The binder covers a surface formed by a β-strand, the loop that follows it and a neighbouring helix. This surface belongs to the target, a CRISPR system ring nuclease SSO1393-like domain-containing protein from the Parcubacteria group.

Target sequence: MEIASRKADLYKVGFGAPAQNDQIVRDAELALAAIFDQIEDDLGPVTRGIDDLALVNGPASLPVAVVIANSLLQRYGVVAVFDPKMSGYVVSASSSPAMPVGMVIPA

Starting minibinder, 76 residues: SPDEEGLLPWQREYLERARRLEAELAKYGVNAASLRGLVIVPADEEPAEGEERRQADPERTLRIYERAIARLEAAQ

The two are predicted to dock like this:
């Protein structure tokens, strides 16, 4: 049993400057690409594992949430989004049998 | 300016560098506040005994700006 192979990365989403969603999604996609480049510089090349987990917390419109999840799925096998009512991260996309869609990971 | 009063030299230099990079992003129509609004805190491994925990540093934001600019330039 290897818990360390499921290390989670936390992606906090905050409010940016007011803008229309067509601009915000382009900016978010660019931001994530730049962040992934920086992570690879800091940690070296990263292979996507089916159990690698990205946690997302913060306000986002549906278009922005979709572009964030799409970008994260290129680097992670599982994406879970914070629900304050459940005090946890709801698995919203997953390639992992251990973390099926709908599973709640306590915060 | 009053916003810069009392800043250490490295803090003033940081703000000047940030302003220049934000202006470069604006030339491509990119709002730097959007990049700041998406704060990524990758989980750190537990530090080895005696090793300091890796943490976000003020230079990380500027490196993200630089990488975004590089991608925009490459798309020209």
């Amino acid at each position: 049993m290897e818990i360390a192979s499921r290390k989670a990365d936390l992606y906090k989403v905050g409010f940016g400057a007011p803008a229309q969603n067509d601009q915000i999604v382009r900016d978010a996609e660019l931001a994530l690409a730049a962040i992934f480049d920086q992570i690879e510089d800091d940690l070296g090349p990263v292979t996507r594992g089916i159990d690698d987990l990205a946690l997302v917390n913060g306000p986002a419109s549906l278009p922005v949430a979709v572009v964030i999840a799409n970008s994260l799925l290129q680097r992670y096998g599982v994406v879970a989004v914070f629900d304050p009512k459940m005090s946890g991260y709801v698995v919203s996309a997953s390639s992992s049998p251990a973390m099926p869609v709908g599973m709640v990971i306590p915060a | 300016s009053p916003d810069e009063e009392g800043l250490l030299p490295w803090q003033r230099e940081y703000l000047e560098r940030a302003r220049r990079l934000e202006a470069e992003l604006a030339k491509y129509g990119v709002n730097a506040a959007s990049l700041r609004g998406l704060v990524i805190v990758p989980a750190d491994e537990e530090p080895a005994e005696g090793e300091e925990r890796r943490q976000a540093d003020p230079e990380r934001t500027l490196r993200i700006y630089e990488r975004a600019i590089a991608r925009l330039e490459a798309a020209q």

All structures and binding outcomes here are computed predictions, not measurements. Each trial makes replacements in the baseline, the best design so far. The first baseline is the starting design, which has no reliable placement on the target.

## Trial 1: E45I + R71S

In the E45I + R71S variant, the predicted bond with the target is weaker than in the baseline. The binder loses an acid from a loop and a base from helix 3. Neither design docks convincingly, so contacts cannot explain the difference.

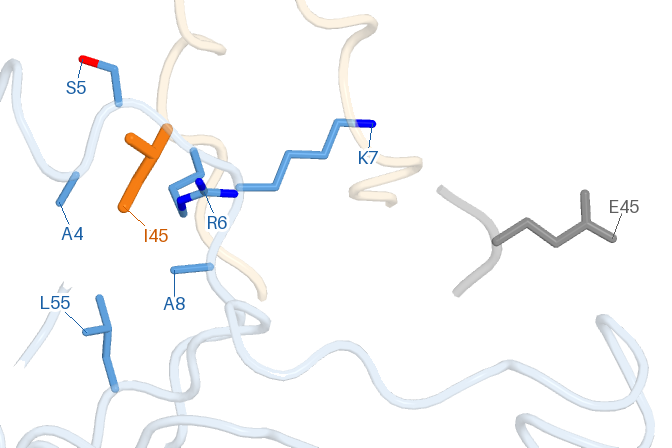
E45I near target Lys7, Ala8 and Leu55, with the old binder overlaid on the variant's pose; close-ups show old side chains in gray, new ones in orange and target residues in blue. The close-ups each come from a single predicted structure, whose polar contacts are dashed; a bond that most other predictions lack is treated as absent in the text.

## Trial 2: A33Q + L72D

Following A33Q + L72D, the modelled complex is less stable. Binder helix 2 gains a polar side chain, and helix 3 trades a hydrophobic one for a charge. Placement remains uncertain, leaving the cause open, and the starting design stays the baseline.

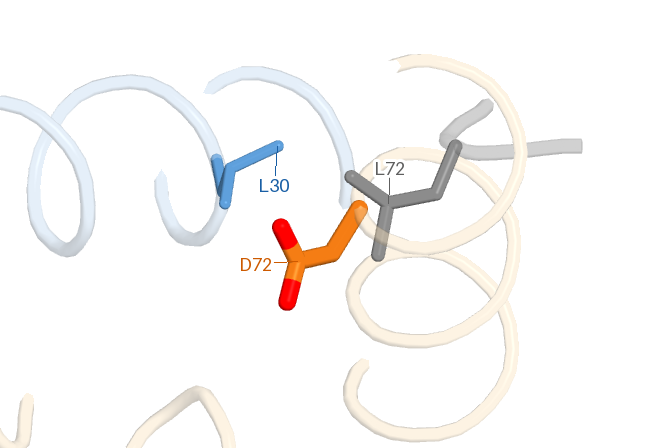
L72D beside target Leu30.

## Trial 3: R54E

R54E is predicted to outperform the baseline. The binder now has a defined pose, in which Glu54 of helix 3 grazes target Lys12. Reversing the charge may relieve repulsion from that lysine, although so light a contact is thin evidence. R54E is carried forward.

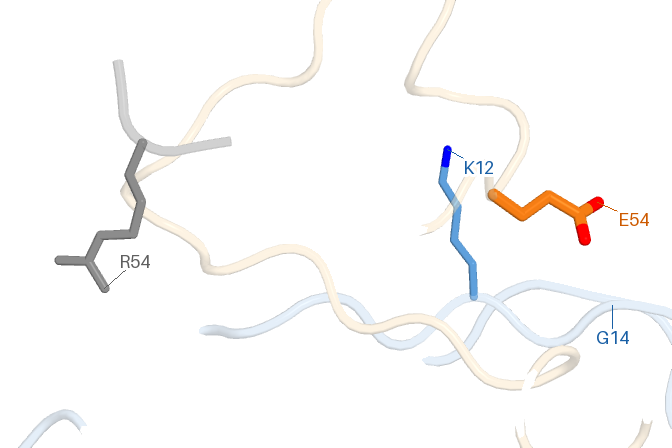
R54E with target Lys12 and Gly14, the old binder overlaid on the variant's pose.

## Trial 4: A33L + P42H

The binding outlook for A33L + P42H is likely negative. In the baseline, binder Ala33 of helix 2 rests on the target loop at Gly16 and Ala17, while binder Pro42, in the strand, brushes target Asp9. The variant cannot be placed reliably. Either larger side chain might crowd its surroundings, and neither is kept.

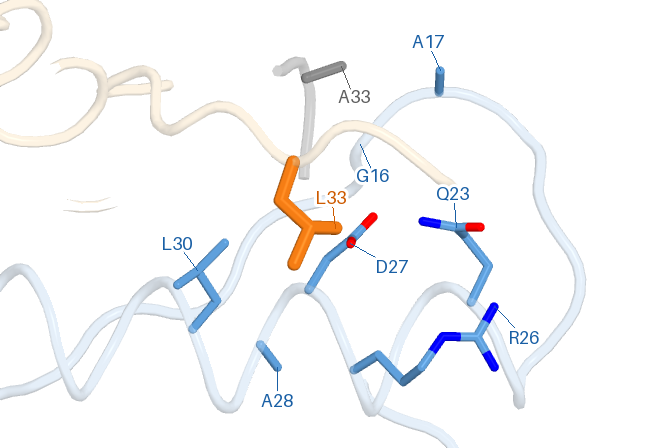
A33L near target Gly16, Ala17 and Asp27, the variant overlaid on the baseline pose.

## Trial 5: P42E

Binding-wise, the P42E variant is predicted to be essentially unchanged. Binder Pro42 lightly touches target Asp9, whereas Glu42 lightly touches target Ala8, and binder Arg63 loses its packing on target Gln38. Position 42 seems peripheral enough to tolerate an acid, but the baseline keeps proline.

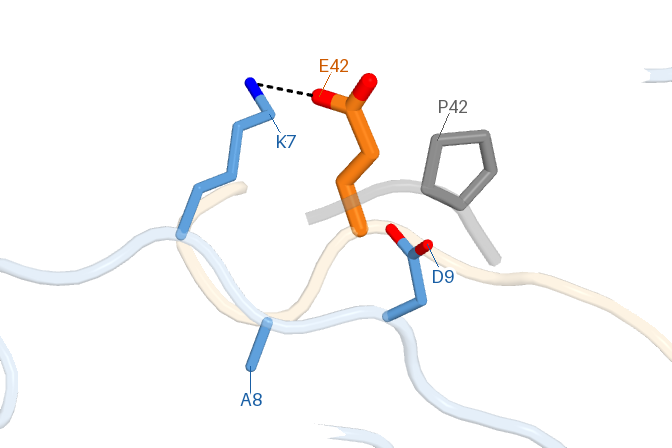
P42E beside target Lys7, Ala8 and Asp9.

## Trial 6: A68V

The model suggests that A68V leaves affinity for the target lower than before. Binder Ala68, in helix 3, packs against target Leu30, and with valine the pose becomes uncertain. A β-branched side chain is bulkier and less suited to a helix, which may disturb this close approach. Alanine stays.

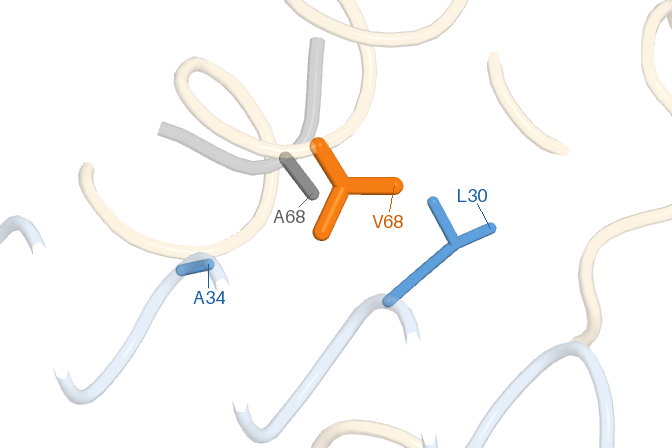
A68V with target Leu30 and Ala34.

## Trial 7: L35Q

In the L35Q variant, the predicted bond with the target is much weaker than in the baseline. Binder Leu35, in helix 2, lies against Ala31 of the target helix, and the glutamine variant has no dependable pose. An alanine side chain offers an amide no hydrogen-bonding partner, so this spot probably needs a nonpolar residue. Leucine stays.

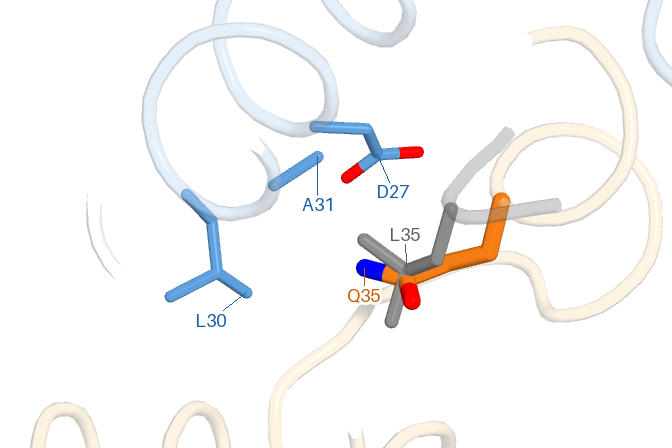
L35Q near target Asp27, Leu30 and Ala31, the variant overlaid on the baseline pose.

## Trial 8: L35W + V39W

Following L35W + V39W, the modelled complex is less stable. Besides changing the residue that meets target Ala31, this alters binder Val39, whose backbone hydrogen-bonds to that of target Lys12 and helps pair the two strands. The variant no longer docks convincingly. Two indole rings may be too bulky, though their effects cannot be separated, and both are dropped.

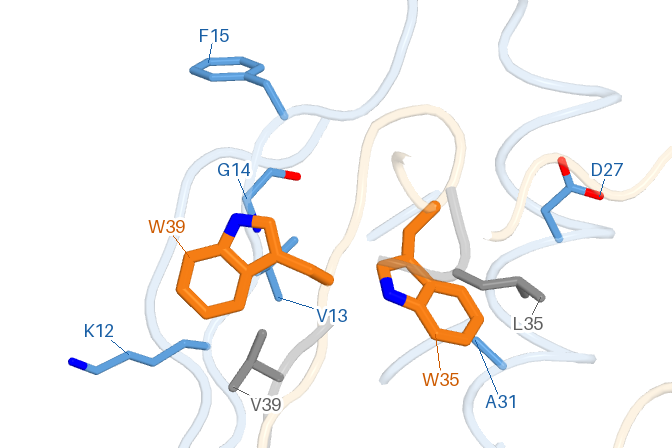
L35W + V39W near target Lys12, Phe15, Asp27 and Ala31, the variant overlaid on the baseline pose.

## Trial 9: I40V + V41K

I40V + V41K is predicted to outperform the baseline by a wide margin. In the binder strand, Val40 keeps isoleucine's contacts with target Tyr11 and Ile35 and adds target Asp9. Binder Lys41 retains the backbone hydrogen bond to target Leu10 and also packs on it, despite bringing a like charge near target Lys12.

Elsewhere, binder Leu38 gains target Phe15 and binder Ala43 gains target Asp9, while binder Ala33 leaves the target loop. The strand may be seating more snugly, but neither replacement can take the credit alone. Both enter the baseline.

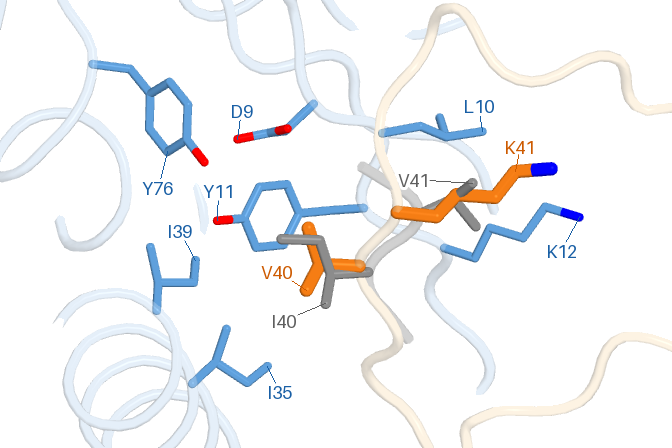
I40V + V41K with target Asp9, Leu10, Tyr11, Lys12 and Ile35.

## Trial 10: V40P + I64V

The binding outlook for V40P + I64V is likely negative. Binder Pro40 still meets target Tyr11 and Ile35, but both it and binder Ala43 lose target Asp9. In binder helix 3, Ile64 spans target Ala34, Ile35 and Gln38, whereas Val64 reaches only Ile35. Proline fits strands poorly and valine has less reach, so either could contribute. The baseline stands.

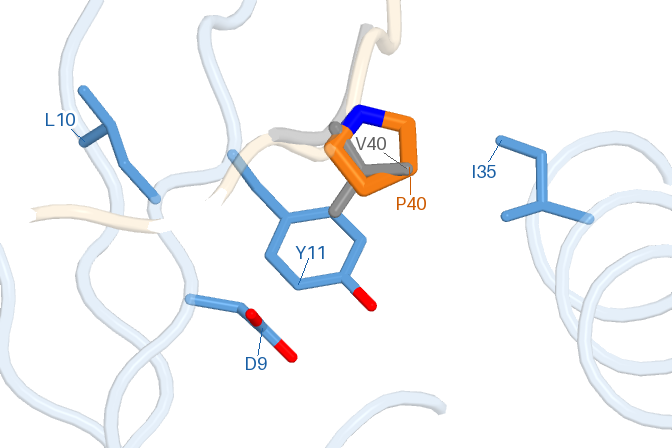
V40P with target Asp9, Leu10, Tyr11 and Ile35.

## Trial 11: V30L + R71K

Binding-wise, the V30L + R71K variant is predicted to be severely impaired. In the baseline, binder Val30 packs from a loop onto target Leu30, while binder Arg71 packs on target Ala33 and forms a salt bridge with target Asp37. Both replacements preserve chemical class, yet the variant lacks a reliable pose. Shape may matter at either site, and neither change is kept.

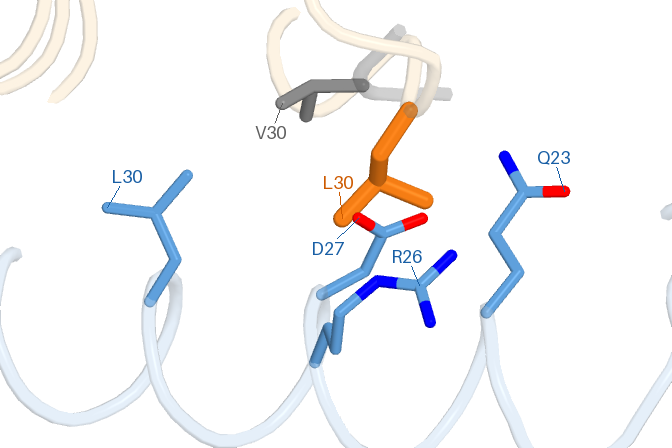
V30L near target Gln23, Asp27 and Leu30, the variant overlaid on the baseline pose.

## Trial 12: L8K + G50T + P58A

The model suggests that L8K + G50T + P58A leaves affinity higher than before. Binder positions 8 and 50 lie in loops and 58 in helix 3, and none touches the target consistently before or after. Binder Leu38 even loses its packing on target Val13. The contacts do not explain the gain, which might arise within the binder's own fold. All three are carried forward.

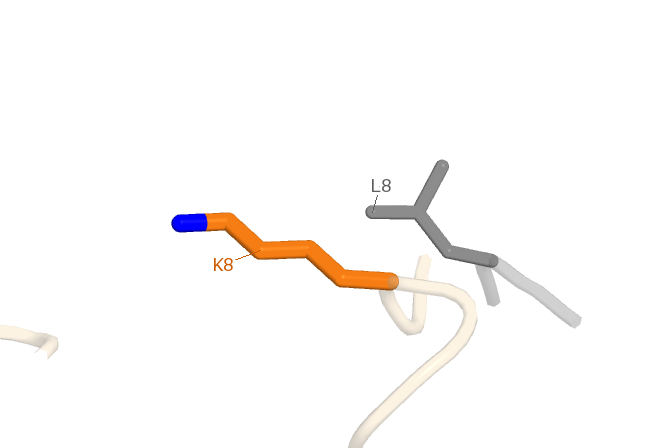
L8K, with no target residue close enough to draw.

## Trial 13: L38W

In the L38W variant, the predicted bond with the target is weaker than in the baseline. Binder Leu38, in the strand, sits among target Tyr11, Phe15, Ala28, Ala31, Leu32 and Ile68. Tryptophan gives up Tyr11 and Phe15 for Val13, Gly14 and Ile35, and binder Val39 gains packing on target Lys12.

However, backbone hydrogen bonds disappear between binder Gly29 and target Gln23, binder Asn31 and target Asp27, and binder Gly37 and target Gly14. The large ring probably props the neighbouring backbone away from the target, at a cost that new packing cannot repay. Leucine stays.

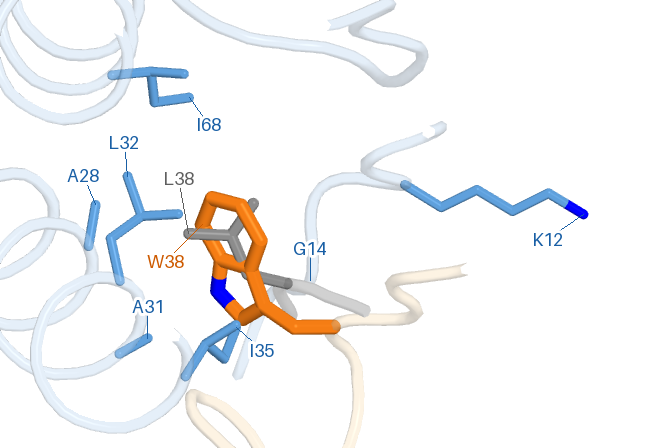
L38W among target Gly14, Ala28, Ala31, Leu32, Ile35 and Ile68.

## Trial 14: G29Y + R60K

Following G29Y + R60K, the modelled complex is far less stable. Binder Gly29 makes the loop's backbone hydrogen bond to target Gln23, while binder Arg60 in helix 3 only skims target Gln38. The variant has no trustworthy placement. The loop may need a backbone shape that glycine adopts easily, but the pair does not isolate this. Both are discarded.

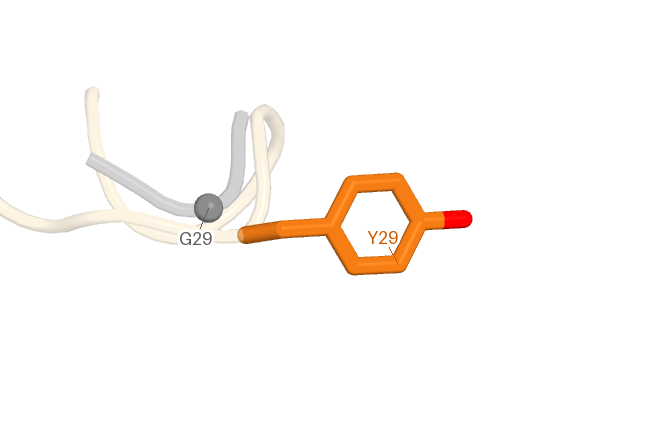
G29Y, the variant overlaid on the baseline pose, with no target residue close enough to draw.

## Trial 15: N31F + R71K

N31F + R71K is predicted to underperform the baseline badly. The binder takes a different pose, in which its loop residue 31 exchanges a backbone hydrogen bond to target Asp27 for packing on target Val13 and Leu32. Binder Lys71 still forms the salt bridge with target Asp37, but packs on target Leu30 and Ala34 instead of Ala33.

Phenylalanine may draw the loop toward a hydrophobic patch. However, R71K appears in both this large decline and that of trial 11, so it too is suspect. The baseline stands.

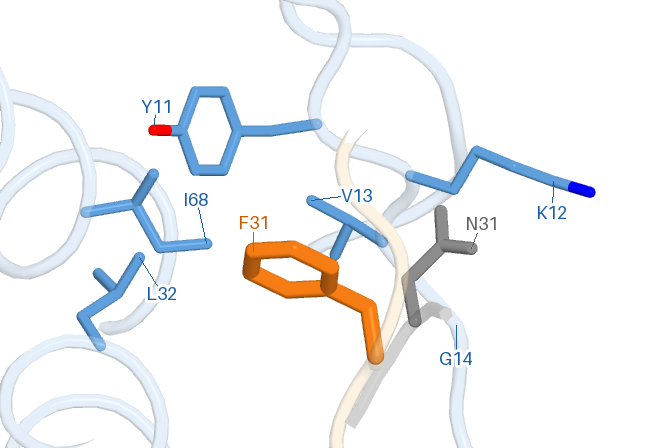
N31F near target Tyr11, Val13 and Leu32, the old binder overlaid on the variant's pose.

## Trial 16: K41R + A68V

The binding outlook for K41R + A68V is likely strongly negative. Binder Arg41 keeps the backbone bond to target Leu10 and remains near the like charge of target Lys12. Binder Val68 still touches target Leu30, but binder Val30 and Leu35 no longer do. Valine may displace these neighbours, consistent with its result alone in trial 6, though arginine could add to the loss. Neither is kept.

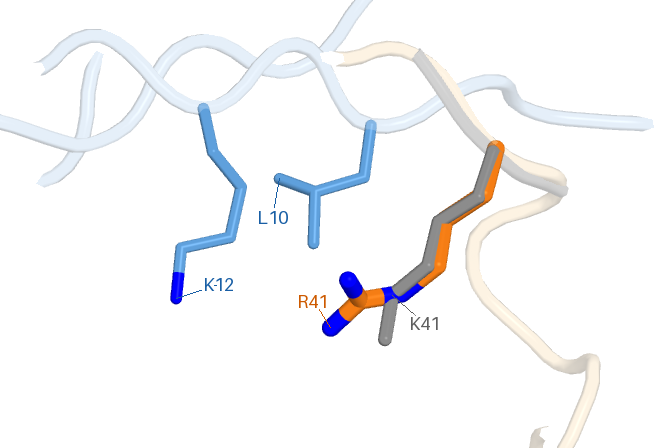
K41R with target Leu10 and Lys12.

## Trial 17: A48D + E59L

Binding-wise, the A48D + E59L variant is predicted to be improved. Binder position 48, in a loop, gains an acid, while position 59, in helix 3, trades one for a helix-friendly leucine. Neither has a lasting target contact in either design, so the interface offers no explanation. Both join the baseline.

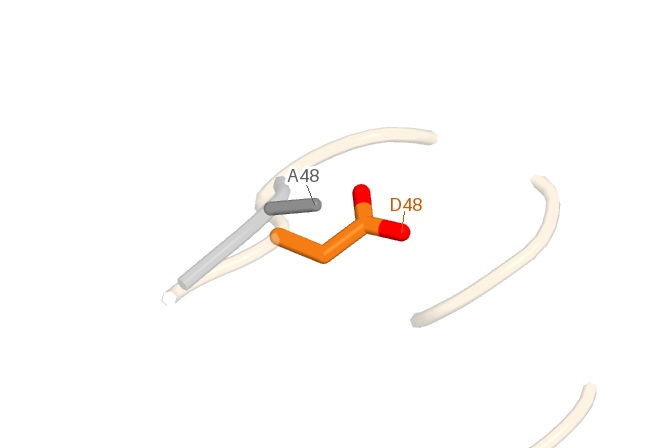
A48D, with no target residue close enough to draw.

## Trial 18: L38K + I64E

The model suggests that L38K + I64E leaves affinity far lower than before. In the baseline, binder Leu38 packs on target Phe15, Ala28, Ala31 and Leu32, and binder Ile64 on target Ala34, Ile35 and Gln38. The variant cannot be docked with confidence. Burying charge on these largely nonpolar patches is probably costly, though the two shares are unknown. Both are dropped.

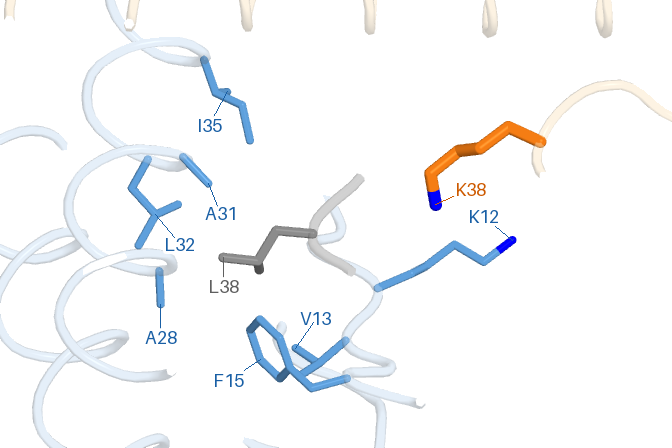
L38K near target Phe15, Ala28, Ala31 and Leu32, the variant overlaid on the baseline pose.

## The resulting design

The best design comes from trial 17 and carries L8K + I40V + V41K + A48D + G50T + R54E + P58A + E59L. It has a confidently modelled interface and is predicted to bind far better than the start.

Final sequence: SPDEEGLKPWQREYLERARRLEAELAKYGVNAASLRGLVVKPADEEPDETEEREQADALRTLRIYERAIARLEAAQ

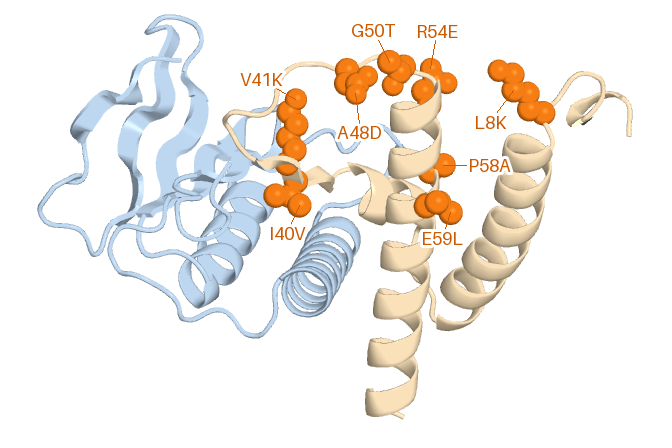
The whole final complex, with the target in pale blue, the binder in pale orange and side chains that differ from the start as orange spheres.

## What this target wants

The predictions favor a binder that pairs with the target's strand, with backbone hydrogen bonds from binder Gly37, Val39, Lys41 and Ala43 to target Gly14, Lys12, Leu10 and Ala8, respectively. Valine at 40 with lysine at 41 is the best combination tried there.

They also favor moderately sized hydrophobic side chains against the target helix. Binder Leu38 fits between that helix and target Phe15, binder Ile64 covers target Ala34 and Ile35, and binder Val30, Leu35, Ala68 and Leu72 gather around target Leu30, where position 68 does better as alanine than valine.

Polar contacts complete the modelled interface. Binder Gly29 and Asn31 make backbone hydrogen bonds to target Gln23 and Asp27, and binder Arg67 and Arg71 form salt bridges with target Asp41 and Asp37. At binder position 54, glutamate is preferred to arginine.

The predictions argue against tryptophan at binder position 38, glutamine at 35 and valine at 68. On the weaker evidence of combined replacements, they also discourage charges at 38 and 64, aromatic rings at 29 and 31, proline at 40 and lysine at 71.